# Mutating an antibody Fv against an acyl carrier protein

The site on this acyl carrier protein posed a problem of mixed chemistry. Its helices and loops placed hydrophobic side chains close to hydroxyls and carboxylates, so an antibody could hardly cover one kind of surface without meeting the other.

Target sequence: MIETTLQGQAQGTVDEAVVASVRAALAAVLKRDAATITGDTRLFDDLGLDSTSVLELLLELENEIGAEFDPDDLEQRHFETVTTLSEYVTEHVSR

Starting Fv: VH: QVQLVQSGAEVKKPGASVKVSCKAFGYTFGRYSIHWVRQAPGQGLEWVGWITPIINLTNYAQKFQGRVTMTRDTSISTAYMELSRLRSDDTAVYYCARPDMEERAFDIWGQGTMVTVSS VL: DIQMTQSPSSVSASVGDRVTIACRASESIGNNLNWYQQRPGKAPQLLIYAASNLHSGVPSRFSGSGSGTDFTLTINSLQPEDFATYYCQQLKGNTITFGGGTKLEIK

Computed backbone of the complex, before any changes:
């Protein structure tokens, strides 16, 4: 069961399919090669995410995963790296 | 129709803090970021930072790190900029501005708030 | 940070003149450059976005050109309302930088 597998993901709180989706969304929004984006890549300092691209990224992610994010649930810490954003998205999907 | 309306002028002493408000009208507040830009008398424009109201995400110019806090209250469509430990060279007009999503440029500006820091 | 250098810092001109204002970035910014007009006591107003596109309602006597590091704002046939200060602004990356401004004065 896909839902059970996602909920049973150990201390990784990170689904690799989610990581791939986050990397693809970042690549699309920022016009970058997804292969150059790693889990420890910093969204602002390394990729140059700005106020407009953050909004574009959120829209692209919702399209990729087919769900809407709760704006009250997203925090600054979730946008530090690809991994931290992927951890948030993994937890959001598992709920 | 679309506009940003800022709070009134402030006079502060060095070491104090100031909090400027920027209320949005005529558009969906959470769909656009809000930037803050200041202008000292007779000087050019200086970017302070931005906030995304939908998720309360901020980014500040390095010069203001540790002294500026940008917040919002989405229930009243209002963004805030607070600057602490004021000094005389913080005397400026402070603008809020909204970037258009397609043009990626500031098409809507507030009227500006004069903050004067003097002893 | 990307520094933006505007020149000249001021220019005197007559109604009907053609004026050019230059803006140079410290590194390539592609076409990520905007131009603003500011009248005394007023907030800036957008003129040009993405280096060369006129914002809605801006008269066609304004034009922008350039890419990479060197950009130009041109005003053809100056009108009395054009005497103001002009700023370029870059938006590449996660920060924003303005040029120092060019004050256009009536001769």
């Amino acid at each position: 069961m896909i839902e059970t597998t996602l909920q049973g993901q150990a201390q990784g709180t990170v689904d690799e399919a989610v990581v791939a989706s986050v990397r693809a969304a970042l690549a699309a929004v920022l016009k970058r090669d997804a292969a150059t984006i790693t889990g420890d890549t910093r969204l602002f300092d390394d990729l140059g995410l700005d106020s407009t691209s953050v909004l574009e990224l959120l829209l692209e992610l919702e399209n990729e995963i087919g769900a809407e994010f709760d704006p009250d649930d997203l925090e600054q810490r979730h946008f530090e790296t690809v991994t931290t954003l992927s951890e948030y998205v993994t937890e959001h999907v598992s709920r | 129709q679309v506009q940003l309306v800022q709070s009134g002028a402030e006079v502060k002493k060095p070491g104090a803090s100031v909090k400027v408000s920027c209320k949005a009208f005529g558009y969906t507040f959470g769909r656009y970021s809000i930037h803050w830009v200041r202008q000292a008398p007779g000087q050019g424009l200086e970017w302070v930072g931005w906030i995304t109201p939908i998720i309360n995400l901020t980014n500040y110019a390095q010069k203001f790190q540790g002294r500026v806090t940008m917040t919002r209250d989405t229930s009243i469509s209002t963004a805030y900029m607070e600057l602490s430990r004021l000094r005389s060279d913080d005397t400026a007009v402070y603008y809020c501005a909204r970037p258009d999503m397609e043009e990626r440029a500031f098409d809507i500006w507030g009227q500006g708030t004069m903050v004067t820091v003097s002893s | 940070d990307i520094q933006m250098t505007q020149s000249p810092s001021s220019v005197s001109a007559s109604v009907g003149d053609r004026v050019t204002i230059a803006c140079r970035a410290s590194e390539s910014i592609g076409n990520n450059l905007n131009w603003y007009q500011q009248r005394p006591g007023k907030a800036p107003q957008l003129l040009i976005y993405a280096a060369s596109n006129l914002h809605s309602g801006v008269p066609s006597r304004f034009s922008g050109s350039g890419s990479g590091t060197d950009f130009t704002l041109t005003i053809n046939s100056l009108q009395p309302e054009d005497f103001a200060t002009y700023y370029c602004q870059q938006l590449k990356g996660n920060t924003i930088t303005f040029g120092g401004g060019t004050k256009l004065e009536i001769k």

Each mutation's effect was inferred from a prediction of the complex, so structures and outcomes alike were computed, not measured. Numbering ran sequentially along each chain, without an antibody scheme. Every step began from the best design so far, called the parent sequence.

## Step 1: heavy L57->V/M101->V/R104->N

Three heavy-chain residues changed together. L57 had rested against target F44, V54, Q76 and F79, and M101 against target T52 and L55, while R104 had touched target T52 and formed a salt bridge with target E56. Predicted affinity after L57->V/M101->V/R104->N was reduced. The complex could not be modelled with confidence, and no single mutation could be blamed.

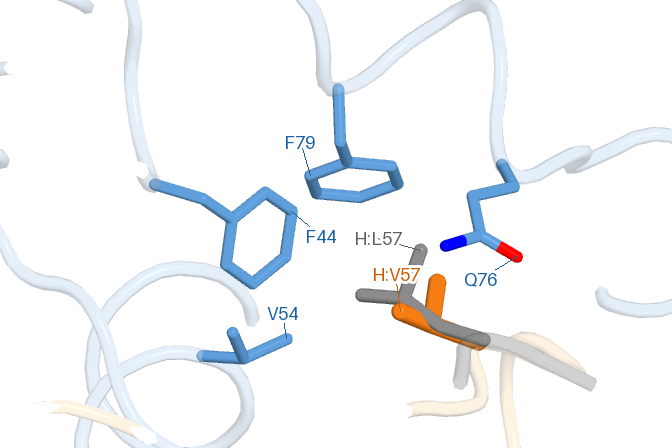
Heavy L57->V, with the old side chain in gray, the new one in orange, and target F44, V54, Q76 and F79 in blue. In every panel, a dashed line is a polar contact in that particular model; the text goes by what most predictions agree on, which may be fewer bonds.

## Step 2: light G93->H

Light G93, in CDR-L3, had only grazed target G48 and D50. Against the parent sequence, the computed outcome of G93->H was about flat for binding, and it was not kept. Histidine made the same faint contacts, suggesting that this position had spare room but offered the ring little.

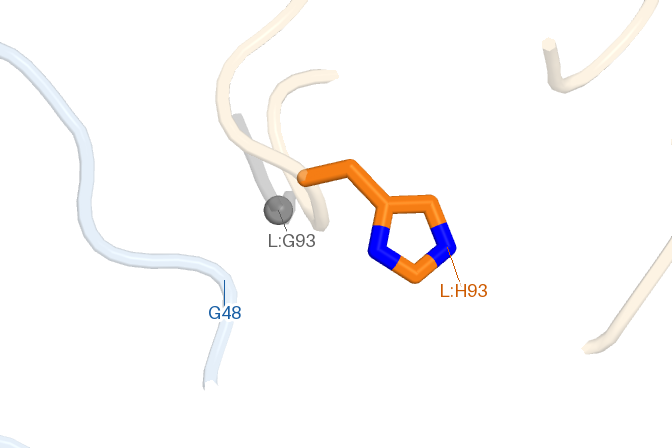
Light G93->H beside target G48.

## Step 3: heavy H35->T

Next came heavy H35->T, which replaced a CDR-H1 histidine hydrogen-bonded to target S51. Relative to the parent sequence, modelled affinity was lowered. No reliable binding geometry emerged. Threonine can also form hydrogen bonds, but it was probably too short to reach the serine.

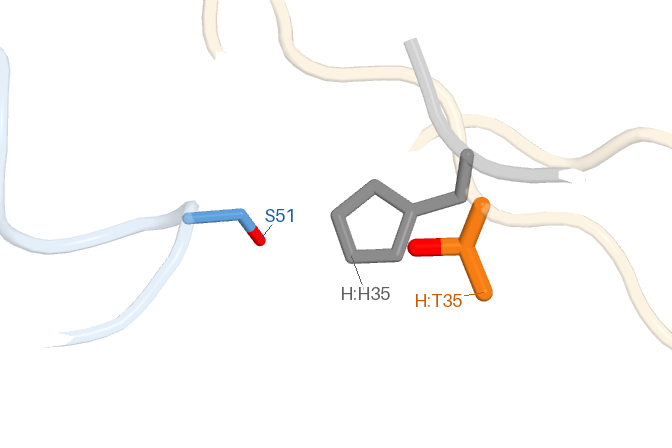
Heavy H35->T beside target S51.

## Step 4: heavy S33->K

Heavy S33, also in CDR-H1, had made its own hydrogen bond to target S51. In silico, S33->K was expected to lower affinity sharply. The antibody's placement became uncertain. A long, charged lysine plausibly could not fit where a small hydroxyl had approached the target closely.

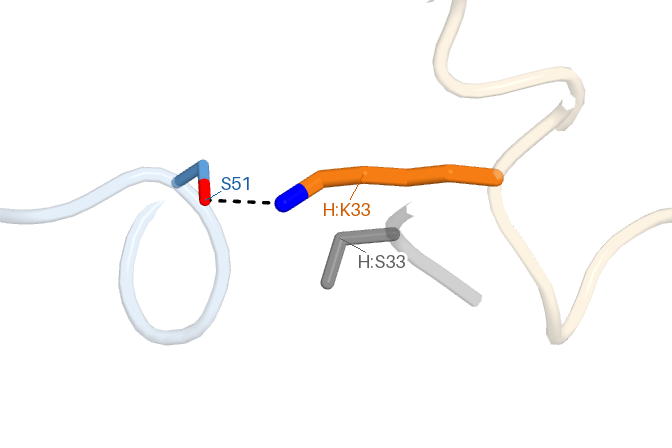
Heavy S33->K beside target S51.

## Step 5: heavy R104->M

In CDR-H3, heavy R104 had lain against target T52 and paired with the carboxylate of target E56. R104->M, compared with the parent sequence, was predicted to reduce affinity greatly. There was no trustworthy structure to inspect. Methionine kept much of arginine's length without its charge, which pointed to the lost salt bridge.

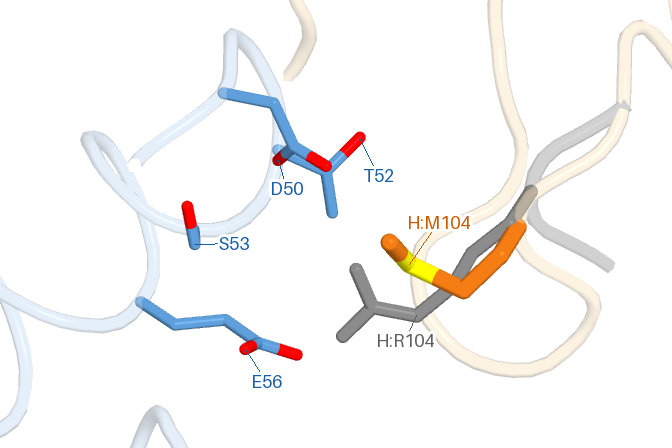
Heavy R104->M with target D50, T52, S53 and E56.

## Step 6: heavy R104->I

The same arginine, with its contacts to target T52 and E56, was exchanged for a branched hydrophobe. Predicted affinity after heavy R104->I was much reduced. Again the chains found no convincing arrangement. Like methionine, isoleucine presumably gave this acidic patch nothing in return for the missing charge.

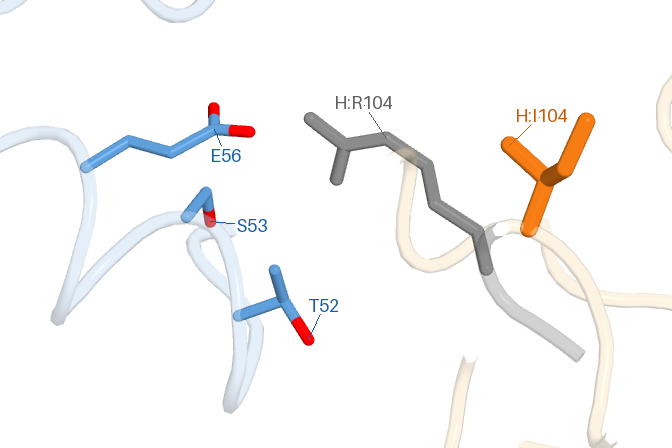
Heavy R104->I with target T52, S53 and E56.

## Step 7: heavy I54->K

Heavy I54, in CDR-H2, had lightly brushed target L55 and P71. The computed outcome of I54->K was positive for binding, and the variant became the parent sequence.

The lysine lay along target L55 and L58 and formed a salt bridge with target E62. Elsewhere, heavy S33 settled against target S51, and heavy I55 lost its packing with target P71. Lysine likely suited the spot because its methylene groups could cover the leucines while its amine reached the acid beyond.

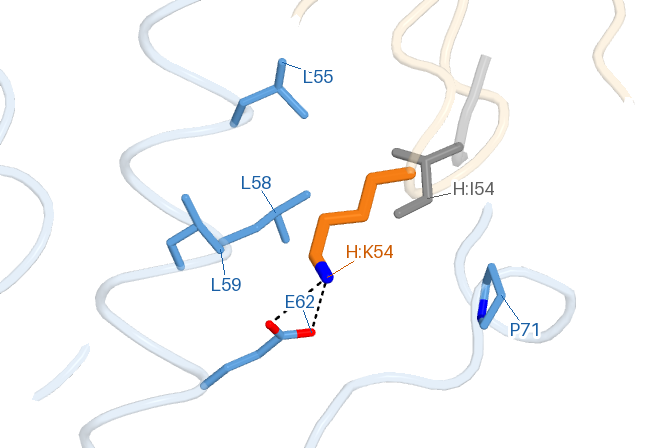
Heavy I54->K with target L55, L58, L59, E62 and P71.

## Step 8: heavy L57->T

Heavy L57->T altered a CDR-H2 leucine that now sat against target V54, Q76 and F79. Relative to the parent sequence, expected affinity was lowered severely. The new contacts could not be established. Being shorter and more polar, threonine was probably a poor cover for this largely hydrophobic patch.

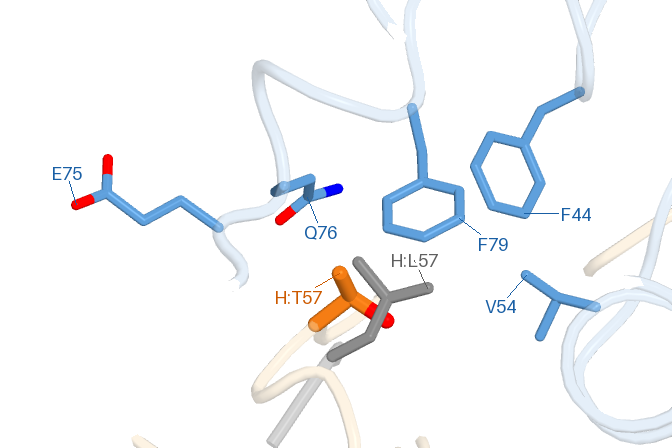
Heavy L57->T with target F44, V54, E75, Q76 and F79.

## Step 9: heavy G30->I/K54->I/M101->L

Heavy G30 had skimmed target L55, heavy K54 had engaged target L55, L58 and E62, and heavy M101 had leaned on target T52 and E56. In silico, G30->I/K54->I/M101->L was expected to lower affinity.

Heavy I30 stayed marginal, heavy I54 retained only target L55, and heavy L101 scarcely reached target T52. Losing the salt bridge to target E62 was a likely cost, given step 7, though the other mutations may have contributed.

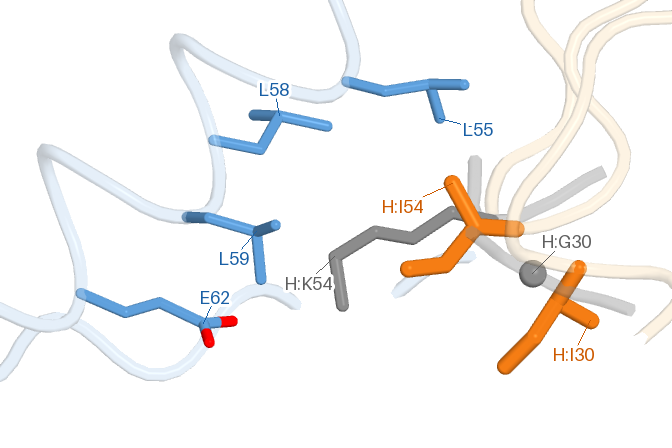
Heavy G30->I/K54->I with target L55, L58, L59 and E62.

## Step 10: heavy T52->V

Heavy T52, in CDR-H2, had rested on target L55. T52->V, compared with the parent sequence, was predicted to enhance affinity greatly, and it was carried forward.

Valine fitted against target S51, V54 and L55. Heavy M101 regained target L55, while heavy S33 lost its packing on target S51 but kept the hydrogen bond. Valine has nearly threonine's shape, with a methyl in place of the hydroxyl, so the gain plausibly came from better nonpolar contact without the cost of burying a polar group.

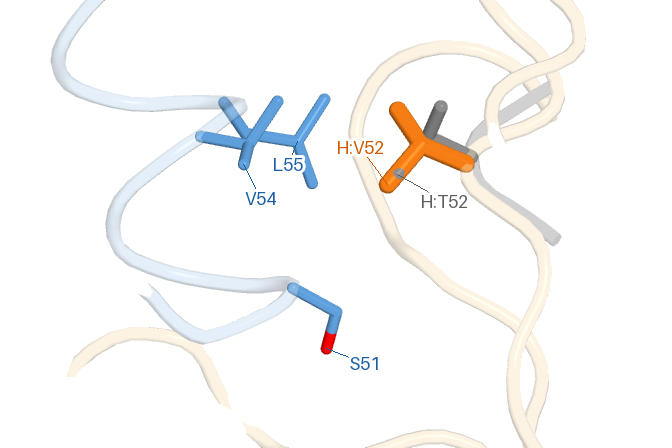
Heavy T52->V with target S51, V54 and L55.

## Step 11: heavy S33->T/heavy T58->I/light G93->A

Heavy S33 had hydrogen-bonded to target S51, and the backbone of heavy T58 to target Q76, while light G93 had grazed target G48 and D50. Predicted affinity after S33->T/T58->I/G93->A was reduced.

Both hydrogen bonds survived, heavy T33 added packing against target S51, and light A93 still brushed target D50. These contacts did not explain the decline or single out a mutation.

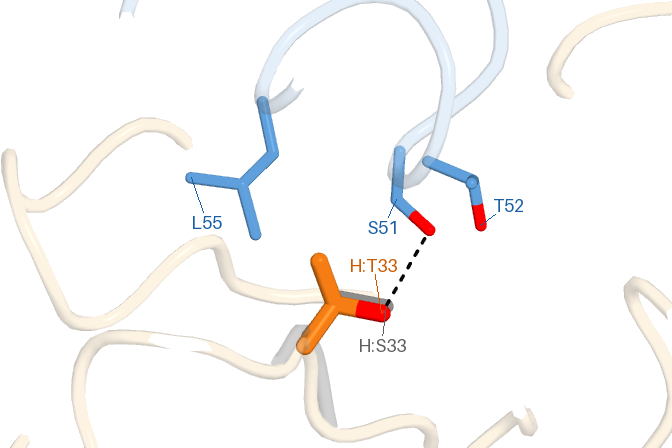
Heavy S33->T with target S51, T52 and L55.

## Step 12: heavy I55->V

Heavy I55->V trimmed a CDR-H2 side chain nestled among target L58, L74 and F79. Modelled affinity was neither appreciably raised nor lowered, and the parent sequence kept isoleucine. Valine reached the same residues, so the extra carbon apparently added little.

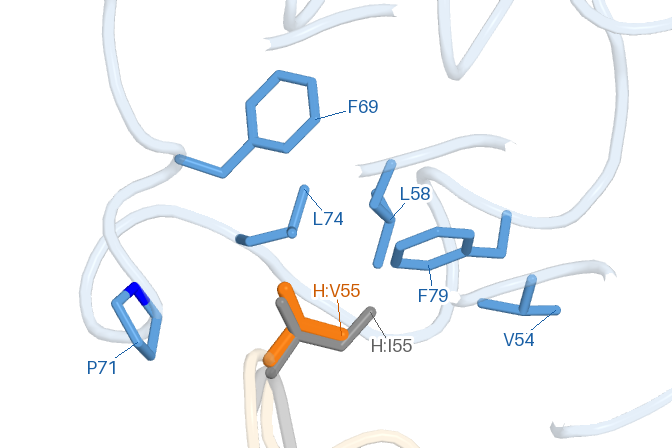
Heavy I55->V with target V54, L58, F69, P71, L74 and F79.

## Step 13: heavy S33->A/I55->V/L57->A

Three heavy-chain residues were shortened. S33 had bonded to target S51, I55 had met target L58, L74 and F79, and L57 had covered target V54, Q76 and F79. In silico, S33->A/I55->V/L57->A was expected to weaken binding.

Heavy A33 lacked the hydrogen bond, heavy V55 kept its partners, and heavy A57 only just reached target Q76. Heavy R72 gained a hydrogen bond to the backbone of target P71, and light N94 lost its packing on target F44. Since the valine alone had been tolerated, one or both alanines were the likelier cause.

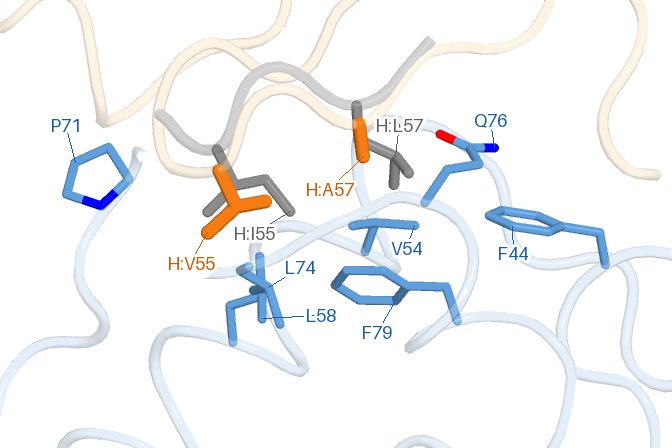
Heavy I55->V/L57->A with target V54, L58, L74, Q76 and F79.

## Step 14: heavy P99->I

Heavy P99, in CDR-H3, had made glancing contact with target S51 and T52. P99->I, compared with the parent sequence, was predicted to reduce affinity. Isoleucine touched them just as faintly, while heavy M101 gained packing on target E56 and light N94 lost it on target F44. The local contacts gave no explanation, though proline's rigid ring may have helped shape the loop.

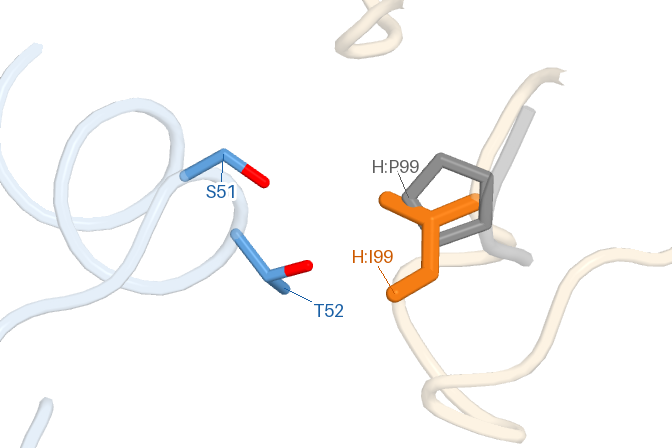
Heavy P99->I with target S51 and T52.

## Step 15: heavy Y32->N/heavy L57->I/light L91->H

Heavy Y32 had skimmed target L55, heavy L57 had covered target V54, Q76 and F79, and light L91 had made no consistent target contact. The combination Y32->N/L57->I/L91->H was predicted to enhance affinity, and it became the parent sequence.

Heavy I57 exchanged target V54 for L74, while heavy N32 stayed marginal and light H91 still lacked a steady partner. Heavy I55 reached target F69, heavy T58 added a hydrogen bond to target Q76, and light N94 gained one to the backbone of target F44. Heavy K54 lost its packing on target L55 and L58. The interface seemed to have resettled, and no mutation could take the credit alone.

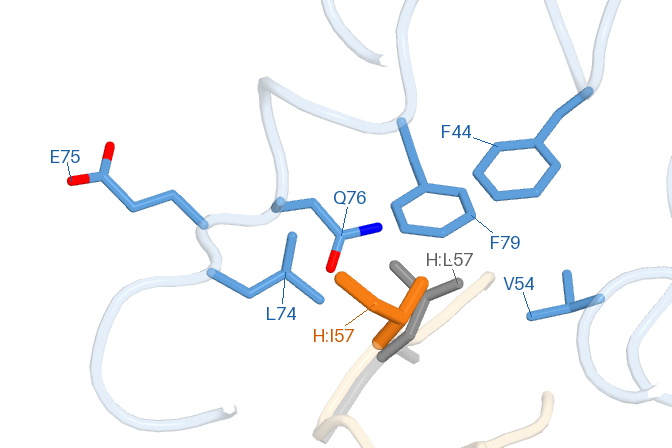
Heavy L57->I with target F44, V54, L74, E75, Q76 and F79.

## Step 16: heavy R104->Q

Heavy R104 now formed salt bridges with target D50 and E56 and lay against target T52. Predicted affinity after R104->Q was reduced.

Glutamine touched target D50 and hydrogen-bonded to target S51 and T52, while heavy M101 traded its packing on target T52 for a backbone hydrogen bond. Neutral hydrogen bonds apparently could not replace charge pairing, consistent with the other substitutions of this arginine.

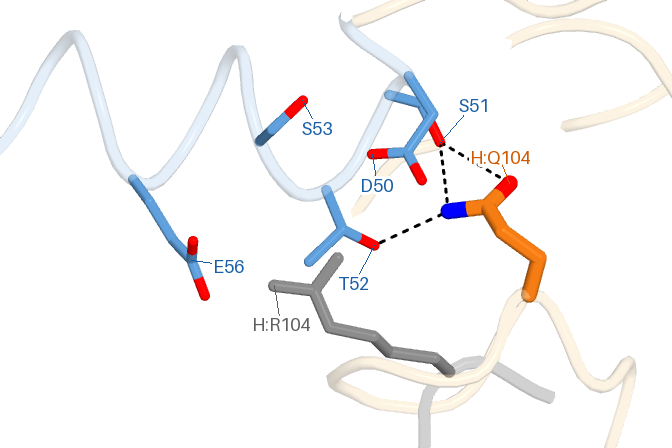
Heavy R104->Q with target D50, S51, T52, S53 and E56.

## The resulting design

The best design came from step 15 and carried heavy Y32->N/T52->V/I54->K/L57->I and light L91->H. It was predicted to bind far better than the starting Fv, with a confidently modelled interface.

Final Fv: VH: QVQLVQSGAEVKKPGASVKVSCKAFGYTFGRNSIHWVRQAPGQGLEWVGWIVPKINITNYAQKFQGRVTMTRDTSISTAYMELSRLRSDDTAVYYCARPDMEERAFDIWGQGTMVTVSS VL: DIQMTQSPSSVSASVGDRVTIACRASESIGNNLNWYQQRPGKAPQLLIYAASNLHSGVPSRFSGSGSGTDFTLTINSLQPEDFATYYCQQHKGNTITFGGGTKLEIK

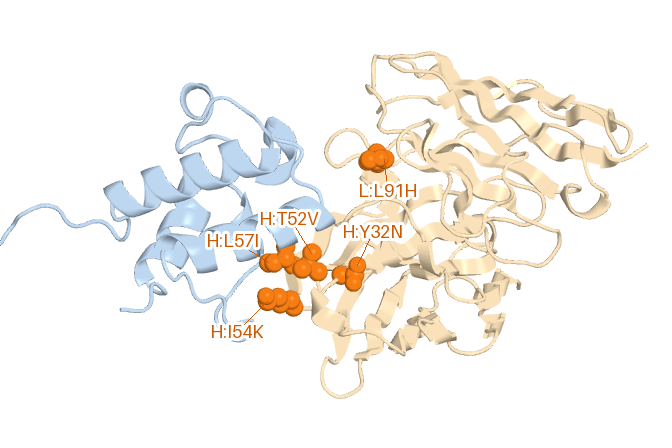
The whole final complex, with the target in pale blue, the antibody in pale orange and the side chains that differed from the start as orange spheres.

## What this target wanted from a binder

The predictions favored aliphatic CDR-H2 side chains over the hydrophobic surface formed by target V54, L55, L58, F69, L74 and F79. That meant valine at heavy 52, isoleucine or valine at heavy 55, and leucine or isoleucine at heavy 57. They also favored long, positive side chains facing the acids, with heavy R104 against target D50 and E56, and heavy K54, which reached target E62 when introduced.

Target S51 was best served by hydrogen bonds from heavy S33 and H35, with the aromatic heavy W50 packed alongside. Heavy T58 supplied hydrogen bonds to target Q76, and light N94 to the backbone of target F44 and G48.

The predictions argued against removing the charge at heavy 104, especially with a hydrophobe, and against lysine at heavy 33, threonine at heavy 35, a small or polar residue at heavy 57, and isoleucine in place of heavy P99.